The target is UPF0102 protein G4N95_04805, from Chloroflexota.

Target sequence: MVKTNRQKFGYWGEGVAGEYLIKKGYIILDRNVRTPYGEIDLIAQEANVKSSGLLIFVEVKTRKTNTYGFPEDAITAQKREHMISSAEFYLQEHANFSGDWRIDVISIRKVKESKSLEIIHFENAVSE

Starting minibinder sequence: SNEEFVAGVYELAGFLFDDPEARREKAAIVGEKARRARDFMERGKVLGALIEAAQEHVREEERRARQ

In silico complex, binder last:
């Protein structure tokens, strides 16, 4: 079986995004969560001692280009709808969550000039 | 799978390090940790360590260039 470069990048990309979120004070609750509407890459929660902190549904995008800024492949309207439906499905299955929630995008890009990774966190990147 | 994660670590090391000797050295050390990583959290720490090592390597090269 031949593994594609996209499969390899997706595998370490989610790990990089997870570590980024942990360093920012998030707790990773789950990953690669299947729903009838698609998969959710990461689910995280702000470490809030007041309980029921903000719940974050995270889409991780990895890129090979040297382009700075926003992801080049914009998220389609259909994908946005699937992400919202997936988040809502998860919330219905976990009714004990009563706090706020949002959908974020974390974009990871290889920066050839500096031999580094650029991580850009787009908070509340998907909304109606 | 763990094998896919380890392969990803080696691929990322190939991008982060230009020097073949540094690449082999760092990939071997981090690859051993990658094989032992038992969950997502440990895998994240392995990736973070690789990135930090690459950043330190660049800083060392810059210090030598200023001498």
């Amino acid at each position: 079986m031949v593994k594609t470069n996209r499969q390899k990048f997706g595998y370490w990309g989610e790990g990089v995004a997870g570590e980024y979120l942990i360093k920012k004070g998030y707790i990773i609750l789950d990953r690669n969560v299947r729903t009838p509407y698609g998969e959710i890459d990461l689910i995280a929660q702000e470490a809030n001692v007041k309980s029921s902190g903000l719940l974050i549904f995270v889409e991780v995008k990895t890129r090979k280009t040297n382009t700075y800024g926003f992801p080049e492949d914009a998220i389609t309207a259909q994908k946005r709808e699937h992400m919202i439906s997936s988040a809502e499905f998860y919330l219905q299955e976990h009714a004990n969550f009563s706090g706020d929630w949002r959908i974020d995008v974390i974009s990871i890009r290889k920066v050839k000039e500096s031999k580094s990774l650029e991580i850009i966190h787009f908070e509340n990147a998907v909304s109606e | 799978s763990n094998e896919e994660f380890v392969a990803g670590v080696y691929e990322l090391a190939g991008f982060l390090f230009d020097d073949p000797e540094a690449r082999r050295e760092k990939a071997a050390i981090v690859g051993e940790k990658a094989r032992r990583a038992r969950d997502f959290m440990e895998r994240g720490k392995v990736l973070g360590a690789l990135i930090e090592a690459a950043q330190e390597h660049v800083r060392e090269e810059e210090r030598r260039a200023r001498q």

All structures and binding outcomes described here are computed predictions, not measurements.

The first variant is Leu16Gln/Arg43Trp. In the starting binder, Leu16 on helix 1 rests against target Ser116, while Arg43 on helix 3 lies against target Tyr11 and hydrogen-bonds to it. The double mutant is classified as affinity-reducing in the prediction, so the starting design remains the parent sequence. The variant cannot be placed reliably on the target. Losing a nonpolar side chain at 16 or a hydrogen bond at 43 could be responsible, but the two effects cannot be separated.

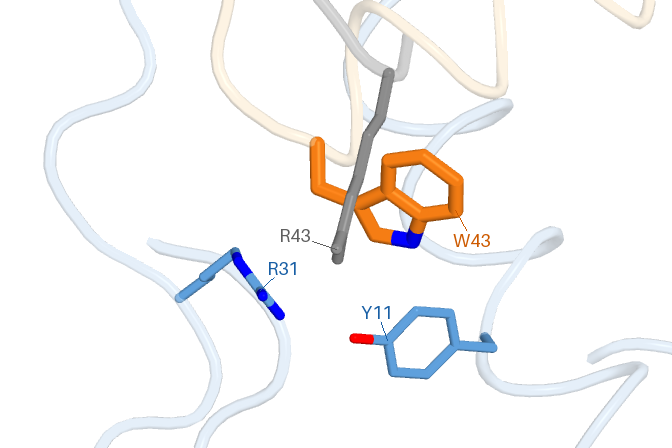
Arg43Trp overlaid on the parent's pose near target Tyr11 and Arg31, with the old side chain in gray, the new one in orange and target residues in blue. In every panel, a dashed line is a polar contact in that particular model; the discussion ignores those that don't recur across predictions.

Met41Glu/Ile51Leu alters two positions on helix 3, where Met41 contacts target Ile22 and Ile51 contacts target Val16 and Leu117. Set against the parent sequence, this variant has superior predicted binding, and both mutations are carried forward. Glu41 only grazes target Glu19 and Ile22, Leu51 keeps just the Leu117 contact, and binder Phe15 loses touch with target Lys115. These contacts do not explain the gain, and neither mutation can be credited alone.

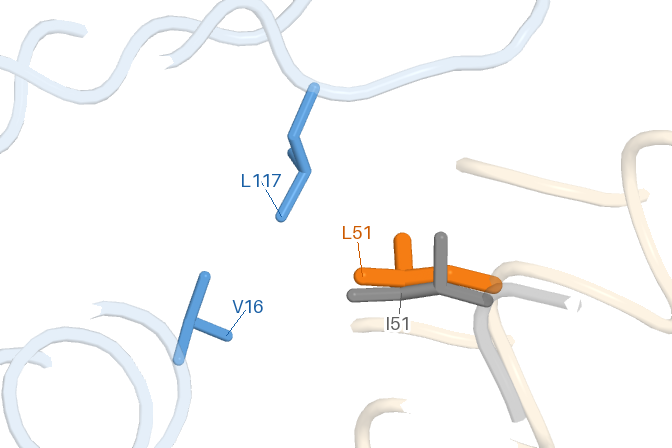
Ile51Leu beside target Val16 and Leu117.

Phe15Gln replaces a helix 1 ring that lies against target Lys110, Val111 and Lys112. With this mutation, the binder is predicted to bind far less tightly, and Phe15 stays. No dependable bound structure emerges. Lysine has a long hydrocarbon stem beneath its charge, and a flat, nonpolar ring probably covers such a surface much better than a polar amide does.

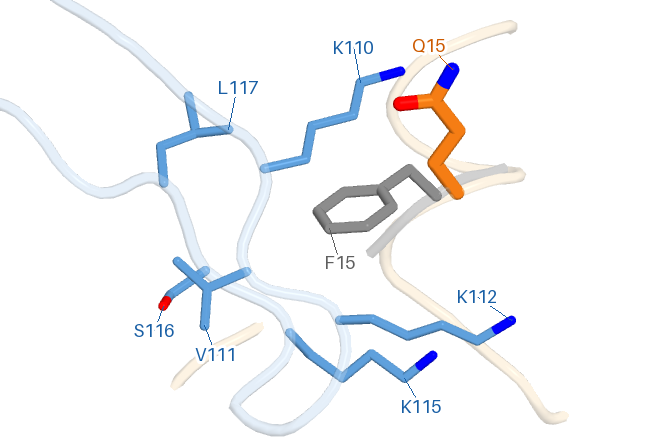
Phe15Gln overlaid on the parent's pose, near target Lys110, Val111, Lys112 and Leu117.

Glu11Gln removes the charge from a helix 1 side chain that hydrogen-bonds to target Trp12. The prediction classes it as affinity-reducing, and the parent sequence is unchanged. Its new contacts are uncertain. Glutamine is nearly the same size as glutamate, so the charge may be what matters: a carboxylate is the stronger hydrogen-bond acceptor, and in the starting design this one also forms a salt bridge with target Lys110.

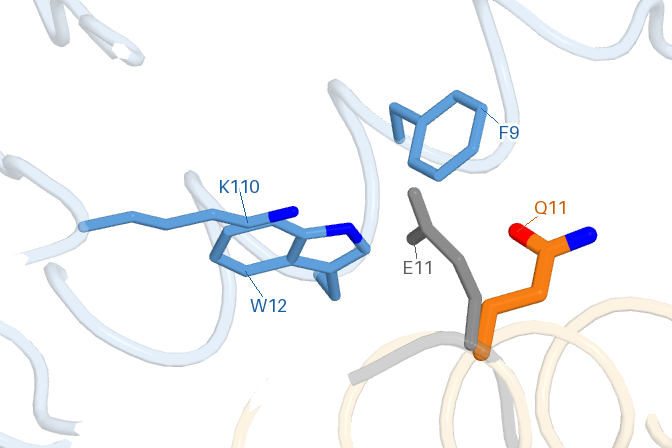
Glu11Gln with target Phe9, Trp12 and Lys110.

Leu16His changes a helix 1 leucine that now just brushes target Lys115 and Ser116. Compared with the parent sequence, its computed binding is far inferior, so leucine is kept. The model finds no convincing placement for the variant, and such light contacts hardly explain so large a loss. Both histidine and the earlier glutamine are more polar than leucine, which suggests that this position prefers an aliphatic side chain.

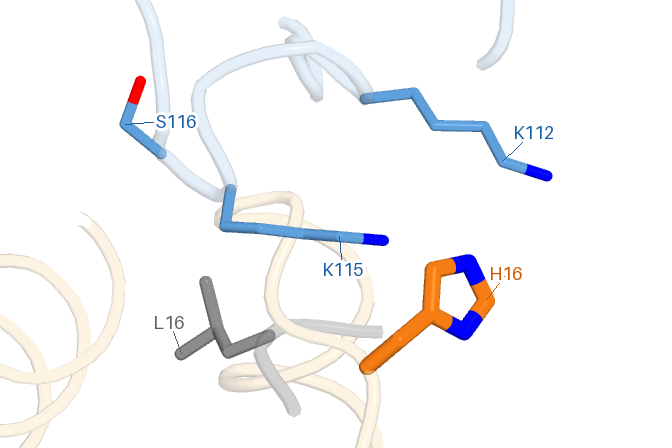
Leu16His overlaid on the parent's pose, near target Lys112, Lys115 and Ser116.

Leu12Phe enlarges a helix 1 residue that sits against target Trp12 and Leu117. In the model, the binder now appears to bind more tightly, and this variant becomes the parent sequence. Phe12 keeps both contacts and also reaches target Val16, probably filling this hydrophobic patch more completely. The binder shifts as well. Its Phe15 leaves target Val111 and Lys112 for Trp12, Arg63 and Lys64, and its Asp18 loses a salt bridge to target Lys115. One mutation can thus rearrange contacts well beyond its own position.

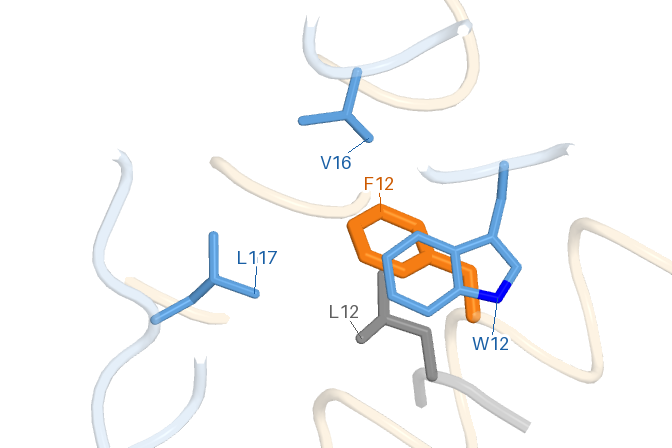
Leu12Phe among target Trp12, Val16 and Leu117.

Ala54Tyr puts a large aromatic residue on helix 3, where alanine makes no lasting contact with the target. This mutant is predicted to be affinity-enhancing and is carried forward. Tyr54 lies against target Lys115 and hydrogen-bonds to its backbone. The likely advantage is reach, since tyrosine can span a gap that a methyl group cannot, offering both a ring for packing and a hydroxyl for hydrogen bonding.

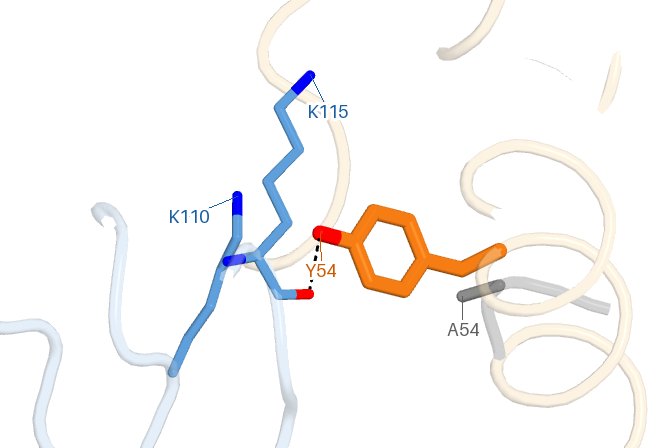
Ala54Tyr near target Lys110 and Lys115.

Phe40Arg changes a helix 3 residue that touches Glu14, Gly15 and Gly18 along a target helix, together with Ile28, Arg31 and Leu42 on the target's strands. Its predicted binding falls far below that of the parent sequence, and it is set aside. No reliable complex is obtained. Because glycines lack side chains, they leave room for a ring to lie close to the helix, and arginine probably pays heavily to bury its charge in that space.

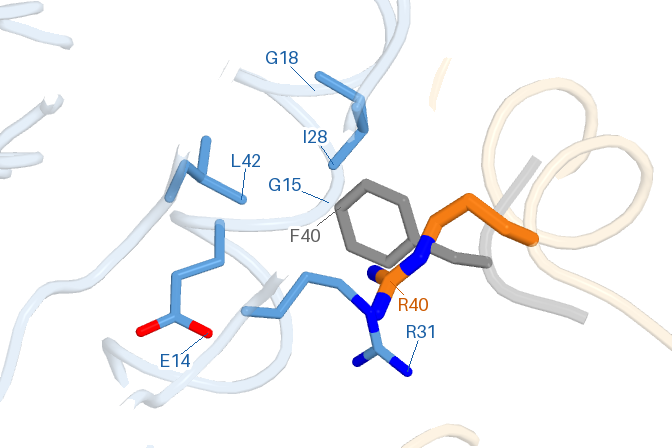
Phe40Arg overlaid on the parent's pose, among target Glu14, Gly15, Gly18, Ile28, Arg31 and Leu42.

Phe40His places a different ring in the same site, between the target's glycines and its Ile28 and Leu42. With histidine, the binder is expected to hold the target much less tightly, so Phe40 remains. The bound arrangement is again unresolved. Aromatic character alone seems insufficient, and the site probably needs the larger, nonpolar surface of phenylalanine.

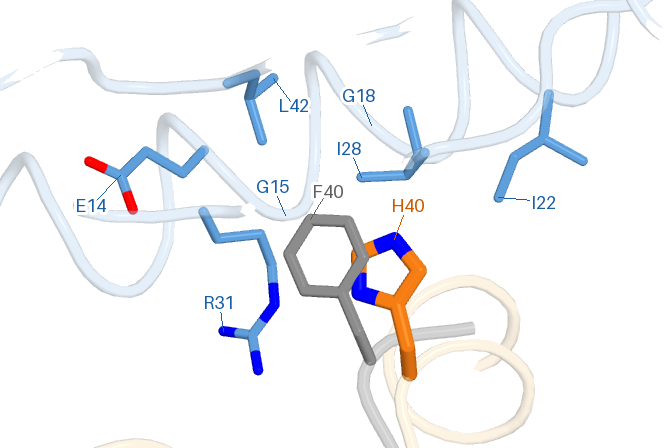
Phe40His overlaid on the parent's pose, with target residues including Gly15, Gly18, Ile22, Ile28 and Leu42.

Glu11Trp/Leu51Arg spans helices 1 and 3. Glu11 now makes only glancing contact with target Trp12, and Leu51 rests on target Leu117. The computed classification is strongly affinity-reducing, and neither mutation is kept. Without a trustworthy structure, the cause stays open. Arginine would bring a charge to a hydrophobic contact, while tryptophan would add bulk and remove a negative charge near the target's lysines.

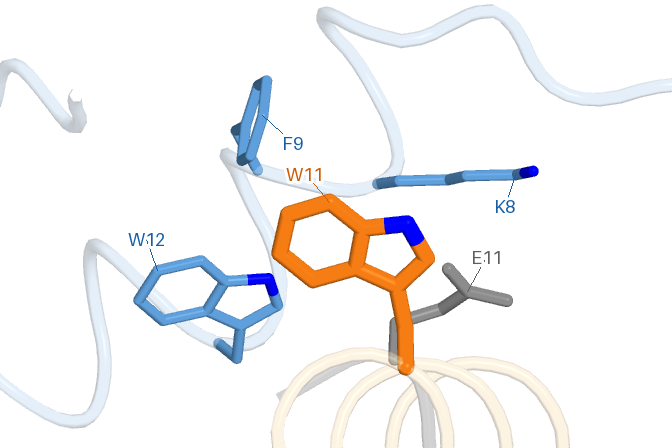
Glu11Trp overlaid on the parent's pose, near target Lys8, Phe9 and Trp12.

Lys26Phe/Phe40Arg combines a change on helix 2, where Lys26 has no stable target contact, with replacement of the ring lying over target Gly15 and Gly18. Against the parent sequence, modelled binding is far inferior, and the pair is dropped. The variant has no well-defined position on the target. Phe40Arg alone gives a large predicted loss, so it probably accounts for this one, and Lys26Phe does not rescue it.

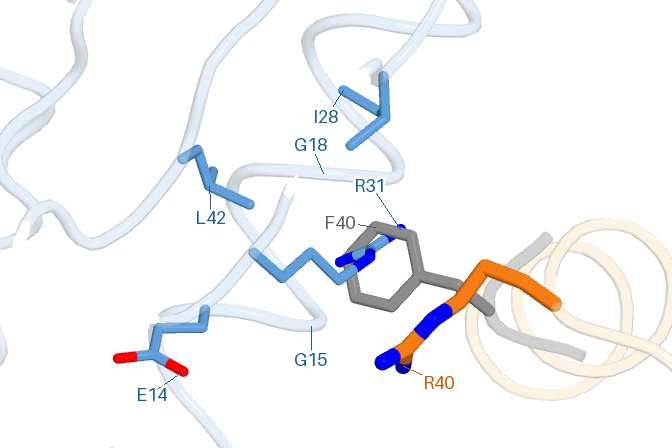
Phe40Arg in the Lys26Phe/Phe40Arg variant, with target Glu14, Gly15, Gly18, Ile28, Arg31 and Leu42.

Glu11Gln/Phe40Arg replaces the glutamate that skims target Trp12 and the ring that contacts target Gly15, Ile28 and their neighbours. With both mutations, the binder appears in the model to bind far more weakly, and the parent sequence stands. New contacts cannot be assigned with confidence. Losing Phe40 is again a sufficient explanation, which leaves the contribution of Gln11 unclear.

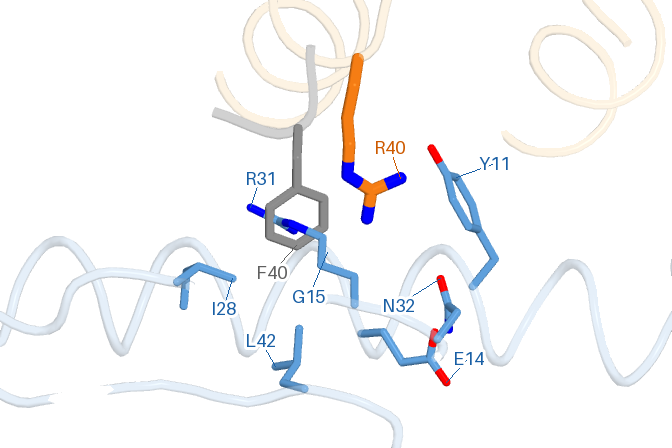
Phe40Arg in the Glu11Gln/Phe40Arg variant, with target residues including Tyr11, Glu14, Gly15, Ile28 and Arg31.

Glu11Gln is next made alone in the current parent sequence, where Glu11 only lightly touches target Trp12. It is classed as affinity-reducing by the prediction and is not retained. Gln11 settles against target Lys8, while binder Glu41 loses its contact with target Ile22. This mutation now fares worse in two backgrounds, suggesting that a negative charge helps near this lysine-rich surface even without a persistent salt bridge.

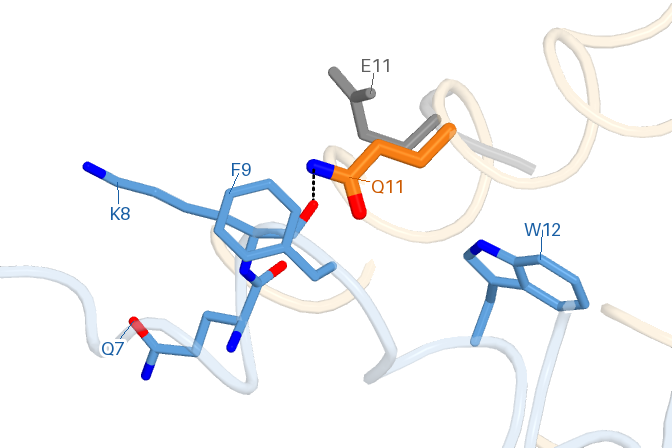
Glu11Gln with target Gln7, Lys8, Phe9 and Trp12.

Phe12Pro/Phe15Arg changes two rings on helix 1. Phe12 contacts target Trp12 and Val16, while Phe15 contacts target Trp12, Arg63, Lys64, Lys110 and Leu117 and makes a backbone hydrogen bond to Lys64. Predicted binding is far poorer than that of the parent sequence, so both rings stay. No credible binding geometry is found. Proline lacks the backbone amide hydrogen that a helix uses, and arginine would face several positive target residues, so either mutation could do the damage.

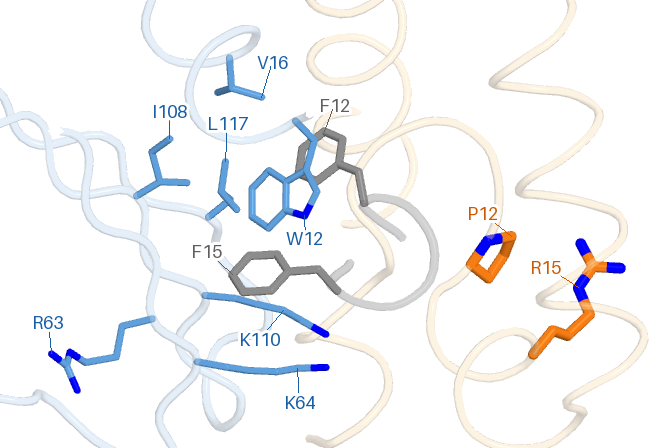
Phe12Pro/Phe15Arg overlaid on the parent's pose, with target Trp12, Val16, Arg63, Lys64, Lys110 and Leu117.

Glu21Ala shortens a helix 2 residue that has no regular partner on the target. With alanine, the binder is predicted to bind about as tightly as before, and the parent sequence keeps Glu21. Ala21 also makes no steady contact, which probably explains the indifference. Binder Phe5 gains a contact with target Tyr11 and binder Arg43 a hydrogen bond to it, without evident benefit.

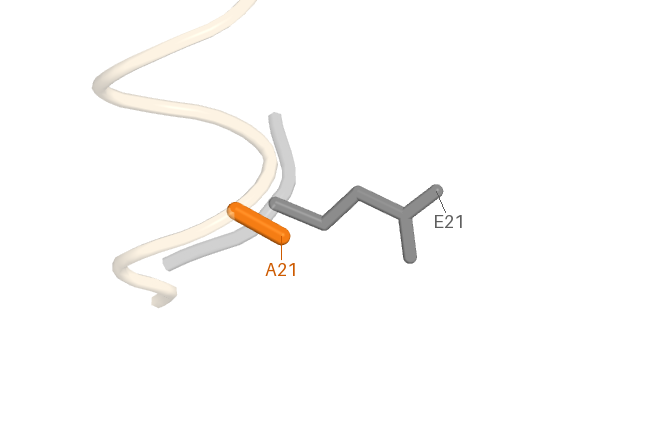
Glu21Ala, with no target residue close enough to be drawn.

Arg43Tyr replaces a helix 3 arginine that has no consistent target contact in the current parent sequence. The mutant is classified as affinity-enhancing in the model and becomes the new parent. Tyr43 rests on target Gly15, while binder Phe40 gives up its contact with target Gly18. A flat ring probably covers the exposed backbone around a glycine better than a flexible, charged chain does. The earlier tryptophan here came with Leu16Gln, so it does not show whether other rings would serve.

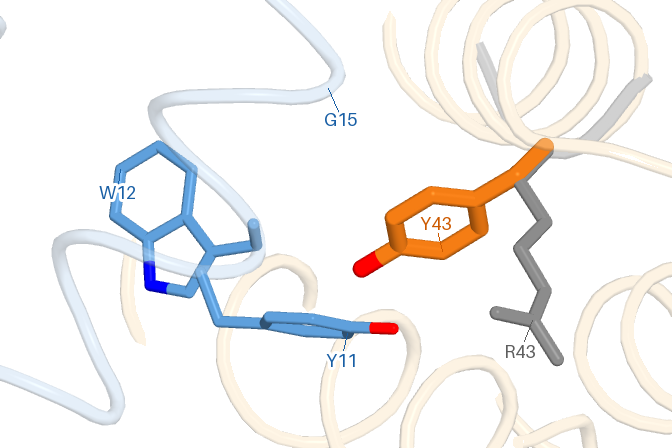
Arg43Tyr beside target Tyr11, Trp12 and Gly15.

Val30Tyr/Leu51Ile changes Val30 on helix 2, which makes no sustained target contact, and Leu51 on helix 3, which touches target Leu117. Set against the parent sequence, the variant shows superior computed binding, and both mutations are adopted. Ile51 contacts target Val16 as well as Leu117, whereas Tyr30 stays out of the interface. Binder Leu16 takes over from Phe12 and Phe15 against target Leu117, and binder Tyr43 moves from target Gly15 to Trp12 and hydrogen-bonds to the backbone of target Gly10. Isoleucine may fit better, or Tyr30 may adjust how the binder's helices sit together. Neither is tested alone, and the opposite change at 51 was also part of a favorable pair.

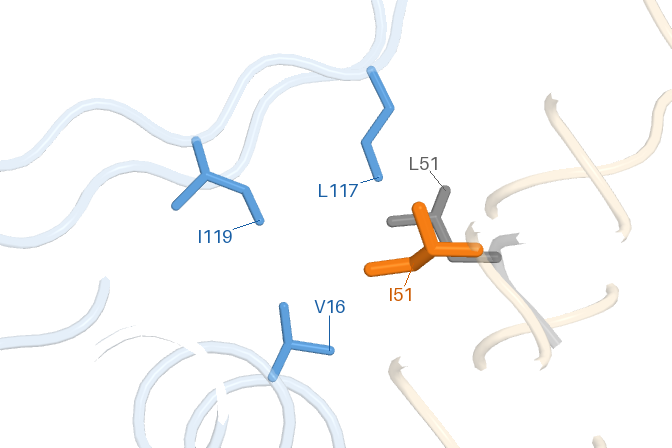
Leu51Ile near target Val16, Leu117 and Ile119.

Gly48Ala adds a methyl group at a helix 3 position with no steady contact to the target. The binder appears in the prediction to bind about as tightly, and the mutation is not carried forward. Ala48 just reaches target Glu19. Alanine generally favors a helix more than glycine does, but neither that tendency nor the faint contact seems to matter here.

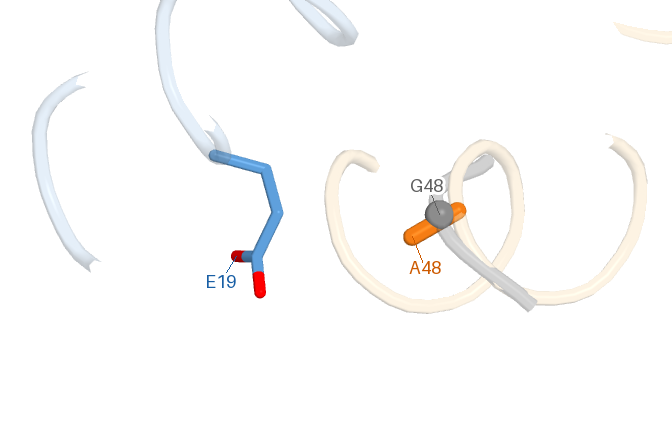
Gly48Ala near target Glu19.

The best design overall is Leu12Phe/Val30Tyr/Met41Glu/Arg43Tyr/Ala54Tyr, with position 51 back at its starting isoleucine. Its predicted binding is far better than that of the starting design, and its interface is modelled with confidence.

Final sequence: SNEEFVAGVYEFAGFLFDDPEARREKAAIYGEKARRARDFEEYGKVLGALIEAYQEHVREEERRARQ

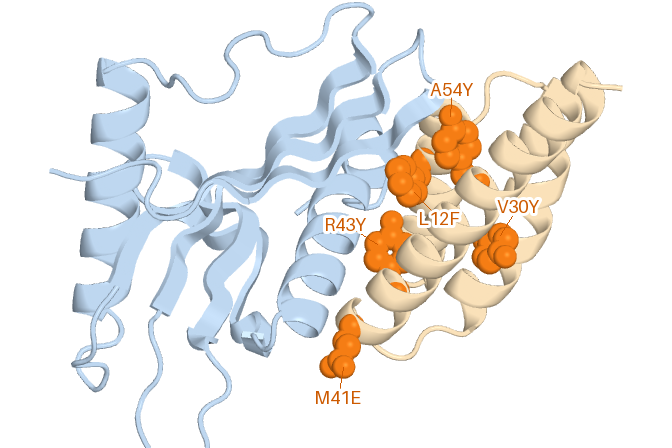
The whole final complex, with the target in pale blue, the binder in pale orange and the side chains that differ from the start as orange spheres.

The predictions favor a binder that presents aromatic and aliphatic side chains from helices 1 and 3. Phenylalanine is preferred at position 40, against target Glu14, Gly15, Arg31 and Leu42, and at position 15, among target Trp12, Arg63, Lys64 and Lys110. The target's hydrophobic patch of Trp12, Val16 and Leu117 is covered by binder Phe12, Leu16, Leu47 and Ile51, with phenylalanine favored over leucine at 12. Tyrosines suit positions 43 and 54, where they combine packing with hydrogen bonds to the target's backbone.

Around this core, acidic residues appear to complement the target's lysines. Glutamate is favored over glutamine at 11, and binder Asp18 and Glu61 form salt bridges with target Lys110 and Lys115, respectively, although neither acid is tested by mutation. Alanine at 21 or 48 makes little predicted difference. The predictions argue most clearly against arginine or histidine at 40, glutamine at 15 and histidine at 16. Proline at 12, tryptophan at 11 and arginine at 15 or 51 also look worth avoiding, though that evidence comes only from paired mutations.